A minibinder for a barstar domain protein

The starting design was a 68-residue minibinder that laid two helices against a barstar (barnase inhibitor) domain-containing protein from a Flavobacteriales bacterium. All structures and outcomes here were computed, and none was measured.

Target: MIPQVYFYFDSNNIYNQLIKNQKEFFECADKGSEFVCFVNVSNIEDLKSFIKYLKEEINLNMGEIGELTSEIWDGYGFDELEPHFGEETSEKIIDESWAYLYDLFPN

Starting binder: MNPADARFLEILLSRVYVYEMALRRGERLSRRARGQYRRHMEAARHFFGIETPDEAVAAYRRIMAEAR

Here is the predicted structure of the unmutated complex.
């Protein structure tokens, strides 16, 4: 079973864009008062690819991507990844995906 | 600043604030918490020019005061 990270959000516009541009590596659901997105993570490249997808195919800006993905880096991602990869590798996955934002949005 | 950048900035600052206040109370941060603190501080510096934890605390306090 591929581990998944997830985040909640409340933008109808973003939800509609994710559904319209659906890929096999994520799944979104309407929870009523908010939306949730689950992202498959078998390695670090999967998280980077999702962040790139948000920028390039969904056309989200730096703030939108940062806000949406911050829950992954704030703790949820670690809790979902550690059982599968161990503490050190999970932290590296999160660190490297977070640092990838600097490549996508250079100062 | 556009609204999405402002919300992202507030998230970064609130996390730095929580951990910095814990450190000022003399608490020790777990390895995971230290990682989170470092990552959020680095992002605040890179994206928003906030160089130090003292600056982040000051910025967060100003934002919270203005939100009233």
């Amino acid at each position: 079973m591929i581990p998944q990270v997830y985040f909640y959000f409340d933008s109808n516009n973003i939800y509609n864009q994710l559904i319209k541009n659906q890929k096999e590596f994520f799944e979104c659901a309407d929870k009523g008062s908010e939306f949730v997105c689950f992202v498959n993570v078998s390695n670090i490249e999967d998280l980077k690819s999702f962040i790139k997808y948000l920028k390039e195919e969904i056309n989200l800006n730096m703030g939108e991507i940062g806000e949406l993905t911050s829950e992954i880096w704030d703790g949820y991602g670690f809790d979902e990844l550690e059982p599968h990869f161990g503490e050190e590798t999970s932290e590296k996955i999160i660190d490297e995906s977070w640092a990838y934002l600097y490549d996508l949005f250079p100062n | 600043m556009n609204p999405a950048d402002a919300r992202f900035l507030e998230i970064l600052l609130s996390r730095v604030y929580v951990y910095e206040m814990a450190l000022r109370r003399g608490e020790r941060l777990s390895r995971r918490a230290r990682g989170q603190y470092r990552r959020h501080m680095e992002a605040a510096r890179h994206f928003f020019g906030i160089e130090t934890p003292d600056e982040a605390v000051a910025a967060y306090r100003r934002i919270m005061a203005e939100a009233r």

On binder helix 1, F8 lay over target M62, G63 and G66, and L12 touched target W98. On helix 2, R39 and A43 also met W98, while H46, F47 and F48 covered a target patch running from M62 past Y102 to the C-terminus. Binder arginines paired with nearby acidic side chains. Below, substitutions are always in the binder, and residues numbered 60 or higher are the target's.

The first variant combined F8->H, L12->V and R38->H. F8 had covered target M62 and the glycines, L12 had touched W98, and R38 had paired with D95. Versus the starting design, this was probably a far weaker binder, and it was dropped. No reliable pose emerged. Reduced hydrophobic packing and a lost charge pair were both plausible causes.

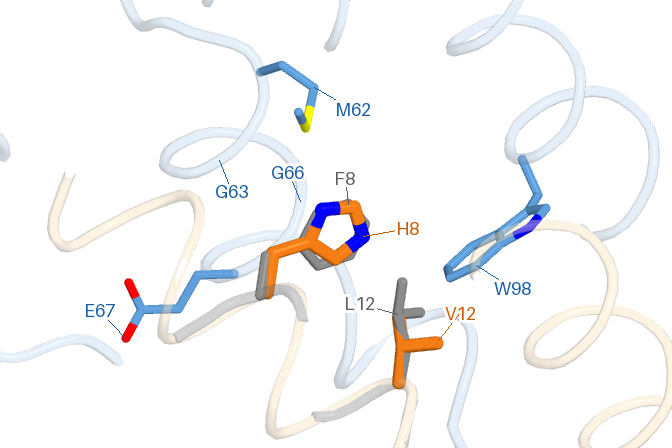
F8->H and L12->V overlaid on the earlier pose near target M62, G63, G66 and W98, with old side chains gray, new ones orange and target residues blue. Here and below, any dashes link polar atoms that lie close in one sampled model; the text follows the consensus of the predictions, so the two can differ.

H46->Y changed a helix 2 residue that had rested on target Y102, P106 and N107 and hydrogen-bonded to the F105 backbone. Recognition of the target was predicted to improve, and the variant became the incumbent, the best design so far. Y46 lay against Y102 and N107 and hydrogen-bonded to their backbones. The larger ring may have fitted the target's C-terminal end better.

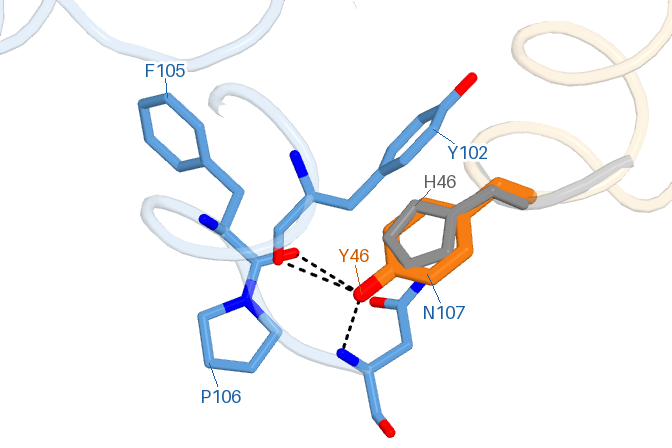
H46->Y beside target Y102, F105, P106 and N107.

F47->L and F48->W came next. Both phenylalanines had touched target M62, and F47 also reached L101, Y102 and F105. With this pair, the binder likely ranked far below the incumbent. Both new residues kept M62, but L47 lost L101 and F105, and binder Y46 lost hydrogen bonds to the target backbone. Leucine may have underfilled the patch, or tryptophan shifted the fit.

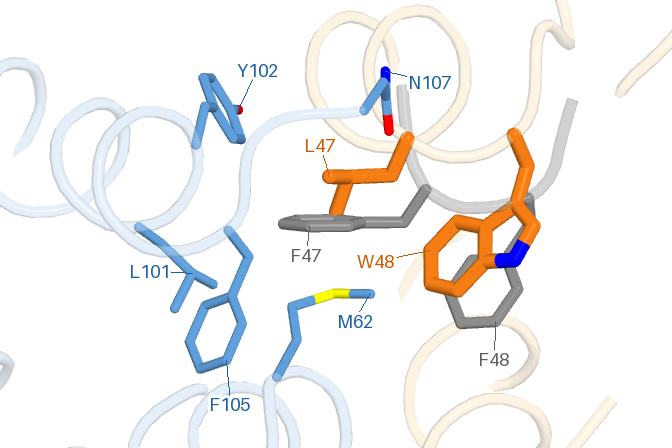
F47->L and F48->W near target M62, L101, Y102 and F105.

D5->G, R38->K and R39->I were made together. D5 had hydrogen-bonded to the target G63 backbone, both arginines had paired with E91 and D95, and R39 also lay against F78, I94 and W98. Predicted binding was severely impaired. G5 only grazed G63, K38 held no lasting contact, and I39 touched W73 and W98. The missing salt bridges were a likely contributor.

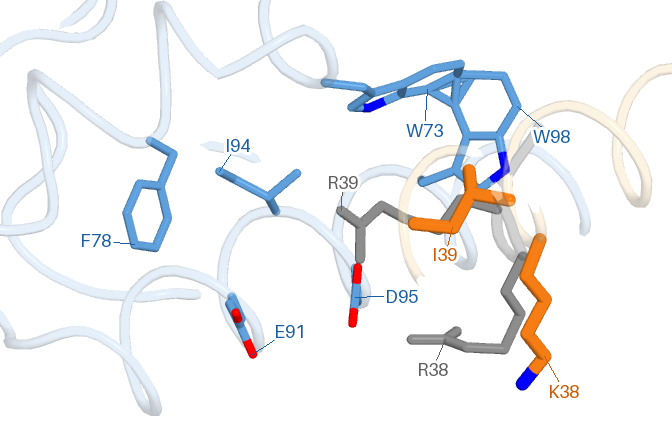
R39->I and R38->K near target W73, E91, D95 and W98.

F8->D and R15->Y replaced the ring over target M62, G63 and G66 and the arginine paired with D74. In the model, the combination seemed highly unfavorable to binding. The binder could not be placed with confidence. Aspartate probably suited the nonpolar patch poorly, and tyrosine could not supply a salt bridge.

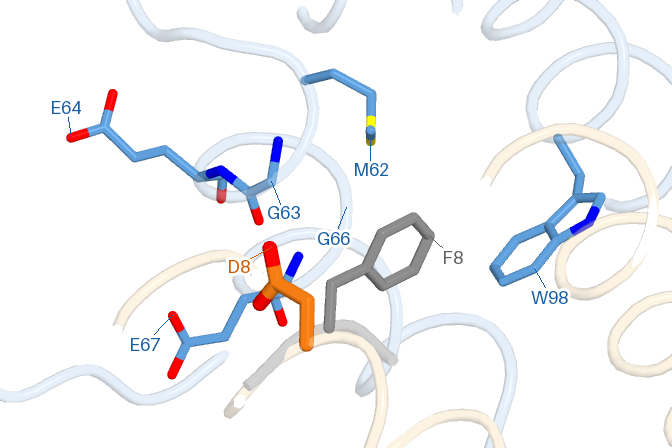
F8->D overlaid on the earlier pose near target M62, G63, G66 and E67.

The next variant carried F8->Y, G35->A and Q36->D. F8 had covered the target M62 patch, G35 had grazed E91, and Q36 had hydrogen-bonded to the W73 and D74 backbones. Versus the incumbent, it was probably the stronger binder, and all three substitutions were kept. Y8 held the same contacts, A35 still only brushed E91, and D36 had no stable partner. The contacts did not explain the gain, although alanine generally stabilizes a helix relative to glycine.

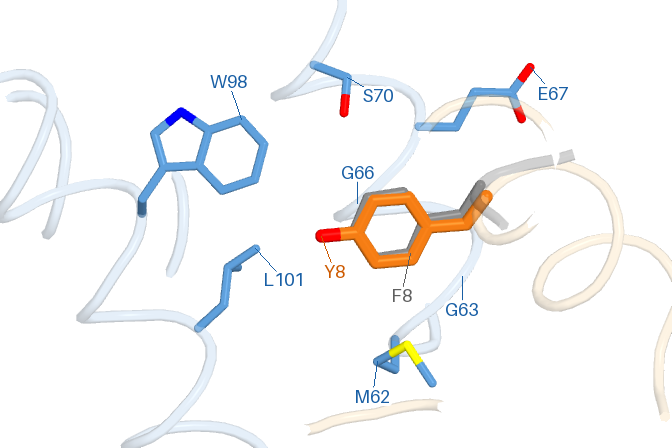
F8->Y near target M62, G63, G66 and S70.

R31->S and Y46->W altered an arginine paired with target E87 and E91 and the ring on Y102 and N107. Recognition was expected to improve, and this became the incumbent. W46 lay on Y102, P106 and N107 and hydrogen-bonded to the F105 backbone. S31 scarcely reached E87, while binder R32 exchanged target E82 for E91. Broader coverage by the indole may have helped, but neither substitution was tested alone.

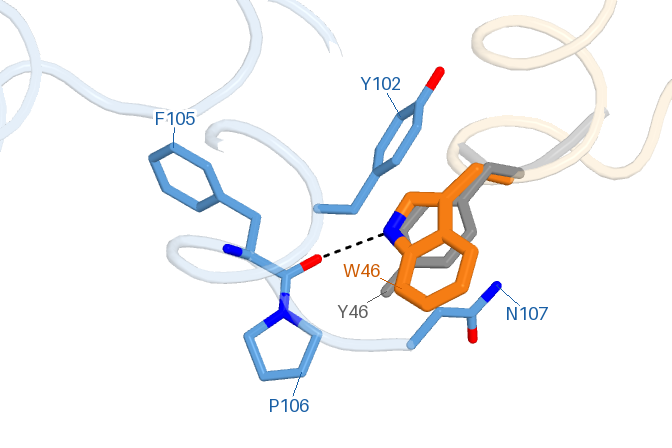
Y46->W beside target Y102, F105, P106 and N107.

In helix 1, R7->K and L12->P changed the partners of target E67 and W98, respectively. With them, the binder likely ranked far below the incumbent. It had no dependable pose. Proline in mid-helix was the likelier culprit, since it cannot donate a backbone hydrogen bond.

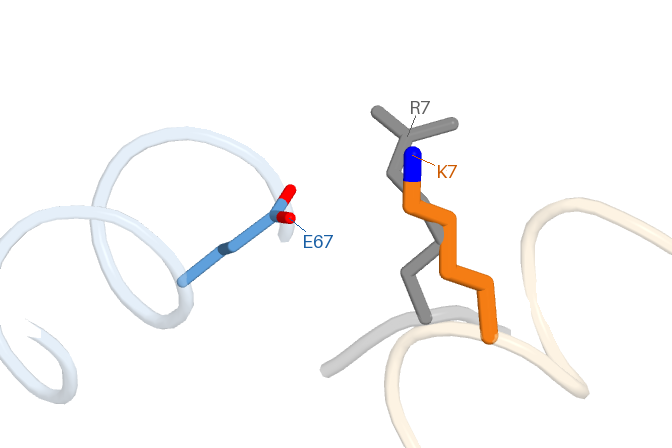
R7->K overlaid on the earlier pose beside target E67.

A43->I, W46->L and F47->L changed a helix 2 cluster around target Y102, where A43 had also met W98, W46 the C-terminus, and F47 M62, L101 and F105. Modelled binding was greatly impaired. No clear pose remained, perhaps because bulk was added at a tight spot while broad rings were removed.

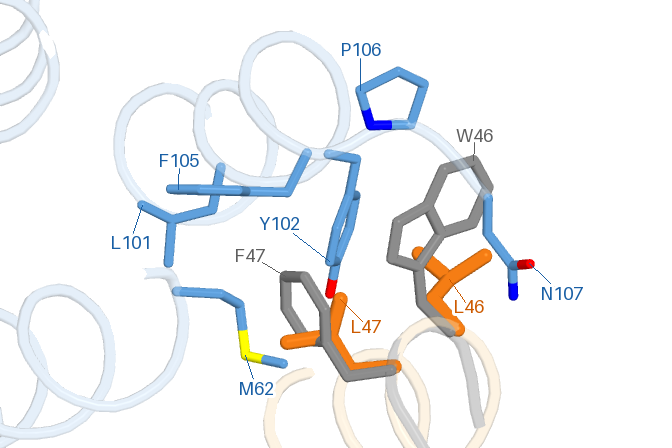
W46->L and F47->L overlaid on the earlier pose near target M62, Y102, F105 and P106.

R38->K alone replaced an arginine paired with target D95. It seemed inconsequential for predicted binding, and the incumbent kept R38. K38 made no persistent contact, which suggested that this salt bridge was dispensable and that the earlier loss with D5->G and R39->I owed more to those substitutions.

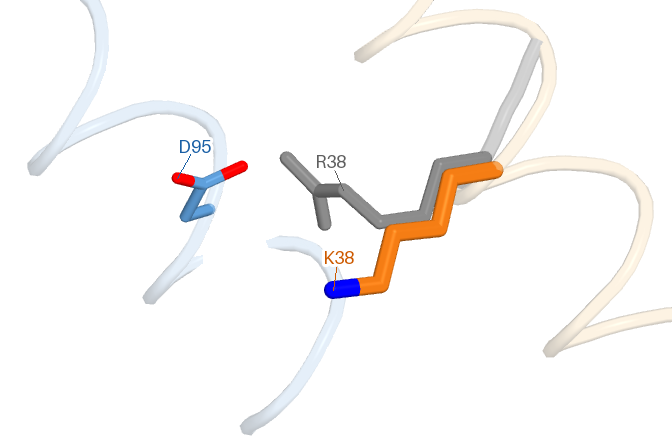
R38->K beside target D95.

R39->K made the same exchange next door, where arginine had bridged target E91 and D95 and lain against I94 and W98. Versus the incumbent, this was probably the weaker binder. K39 kept D95 and W98 but lost E91 and I94, and binder R38 let go of D95. Arginine's broad guanidinium group apparently spanned the site better than lysine's amine.

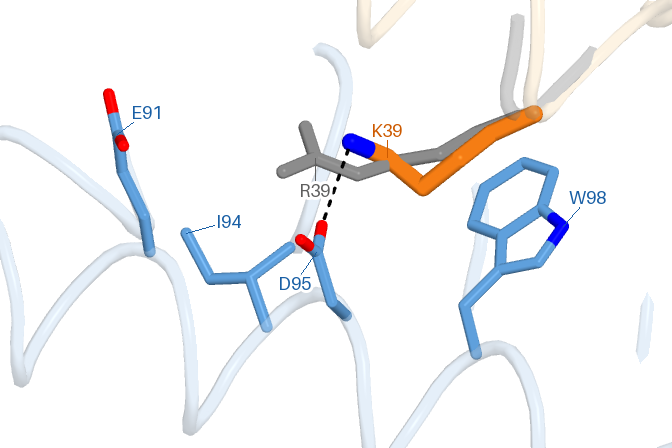
R39->K among target E91, I94, D95 and W98.

F48->I changed a ring whose only target partner had been M62. Recognition was predicted to deteriorate sharply. No trustworthy pose was found. That modest contact hardly explained the loss, so F48 may also have braced the binder's own helices.

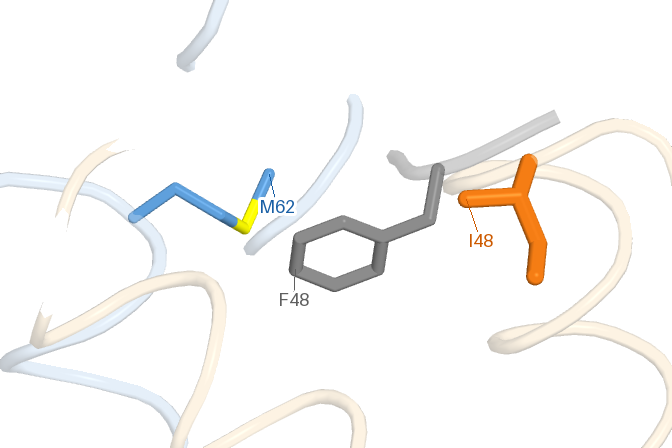
F48->I beside target M62.

L12->F and A35->S altered the leucine on target W98 and the alanine at the edge of E91. With both, the binder likely ranked far below the incumbent. Its placement was uncertain. Phenylalanine may have crowded W98, and serine may have weakened helix 2.

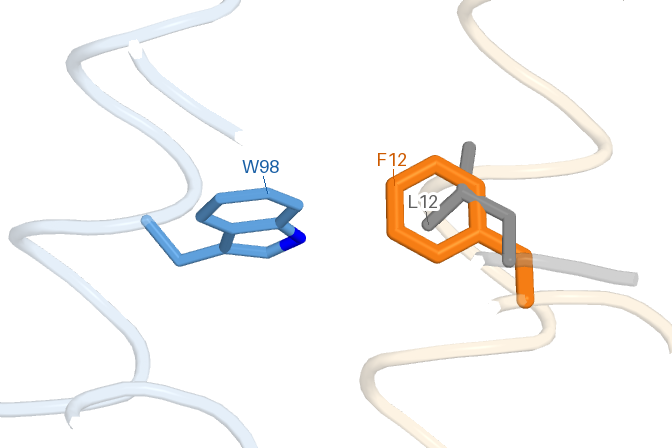
L12->F beside target W98.

Y8->Q replaced the ring lying on target M62, G63 and G66. Computed binding was severely impaired, and no convincing pose remained. Glycines leave a flat stretch of helix exposed, which phenylalanine or tyrosine could presumably cover better than a flexible, polar glutamine.

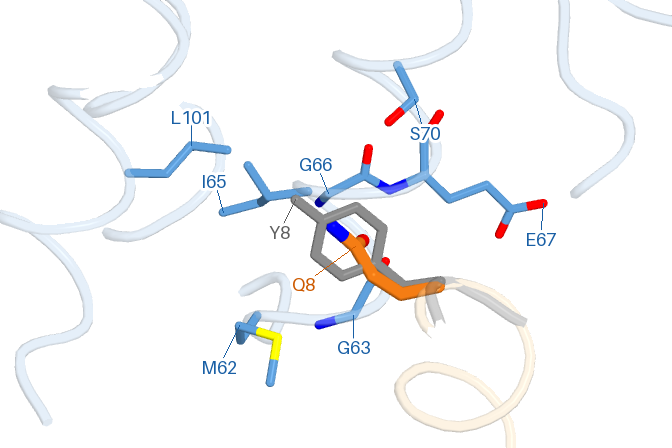
Y8->Q overlaid on the earlier pose near target M62, G63 and G66.

A43->I was then tried alone, at the alanine against target W98 and Y102. It seemed strongly unfavorable to predicted binding. The binder found no settled position, probably because a branched side chain could not fit so close to those rings. This substitution could have sufficed for the earlier loss alongside W46->L and F47->L.

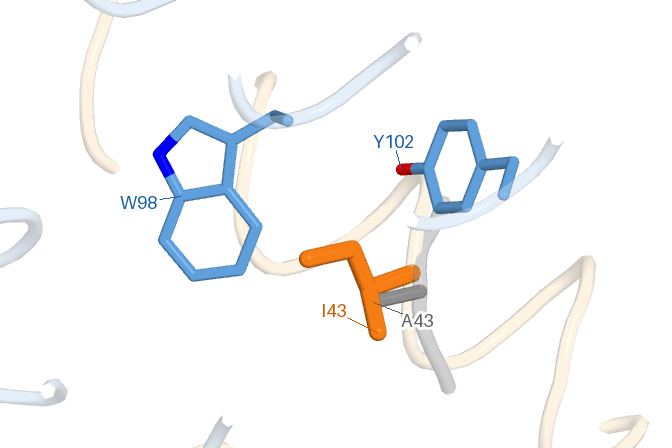
A43->I beside target W98 and Y102.

A4->R, Y8->L and F47->L came together. A4 had touched target G63 and E64, while Y8 and F47 had both met M62. Versus the incumbent, this was probably a much weaker binder. There was no reliable pose to inspect. Lost aromatic coverage and crowding by arginine were both possible reasons.

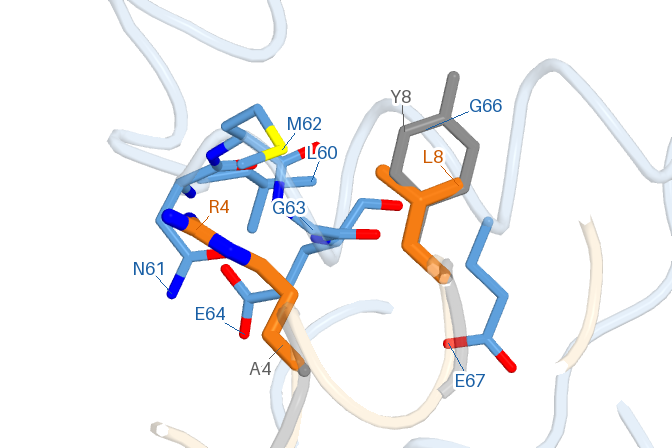
Y8->L and A4->R overlaid on the earlier pose near target M62, G63, E64 and G66.

H40->I changed a helix 2 histidine that rested on target W98 in the incumbent. Recognition was expected to deteriorate greatly. I40 hardly reached W98, and binder L12 lost its contact there too. The flat imidazole may have helped organize the packing around that tryptophan.

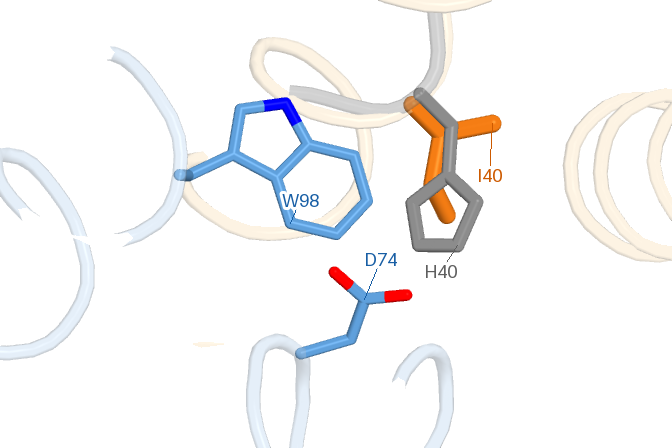
H40->I near target D74 and W98.

D5->N, L12->V and F47->Y altered the contacts with target M62 and G63, with W98, and with the hydrophobic patch around L101, respectively. With these, the binder likely ranked far below the incumbent. No pose could be trusted. A buried hydroxyl, a shorter reach toward W98 or the lost charge could each have contributed.

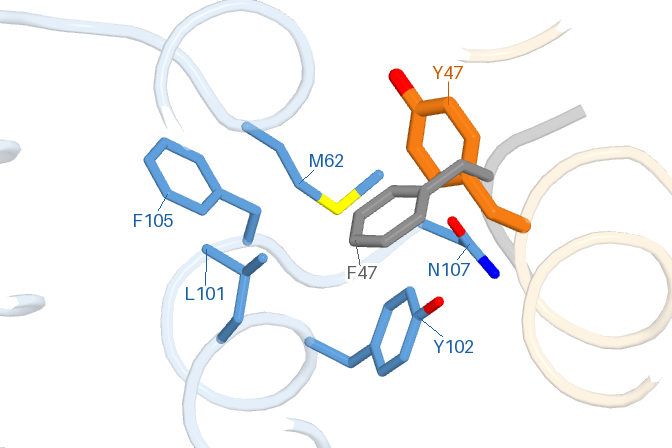
F47->Y near target M62, L101, Y102 and F105.

The best design overall carried F8->Y, R31->S, G35->A, Q36->D and H46->W. It was predicted to bind far better than the start, with a confidently modelled interface.

Final binder: MNPADARYLEILLSRVYVYEMALRRGERLSSRARADYRRHMEAARWFFGIETPDEAVAAYRRIMAEAR

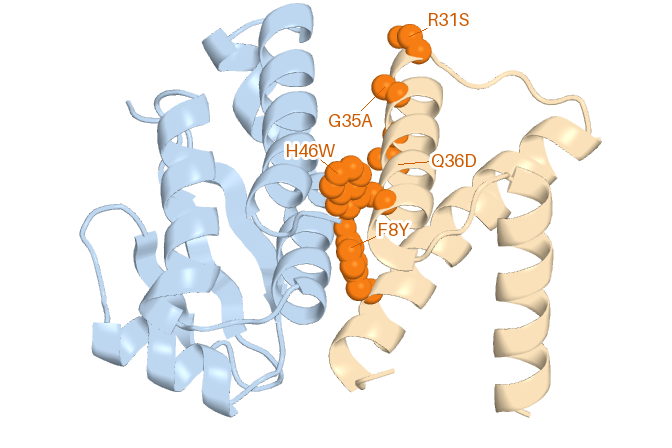
The final complex, with the target pale blue, the binder pale orange and side chains that differ from the start as orange spheres.

The predictions favored a binder that covered the target's nonpolar surface with rings: tyrosine or phenylalanine at position 8 over M62 and the glycines, phenylalanines at 47 and 48 around M62, and a large aromatic at 46 against Y102 and the C-terminus. Around target W98 they favored a small alanine at 43, histidine at 40 and leucine at 12, although positions 12 and 47 were only ever changed alongside others. Arginine at 39, reaching target E91 and D95, was preferred to lysine, whereas the salt bridges from 31 and 38 appeared expendable. The predictions argued against nonaromatic polar residues at 8, isoleucine at 40, 43 or 48, and probably proline within helix 1.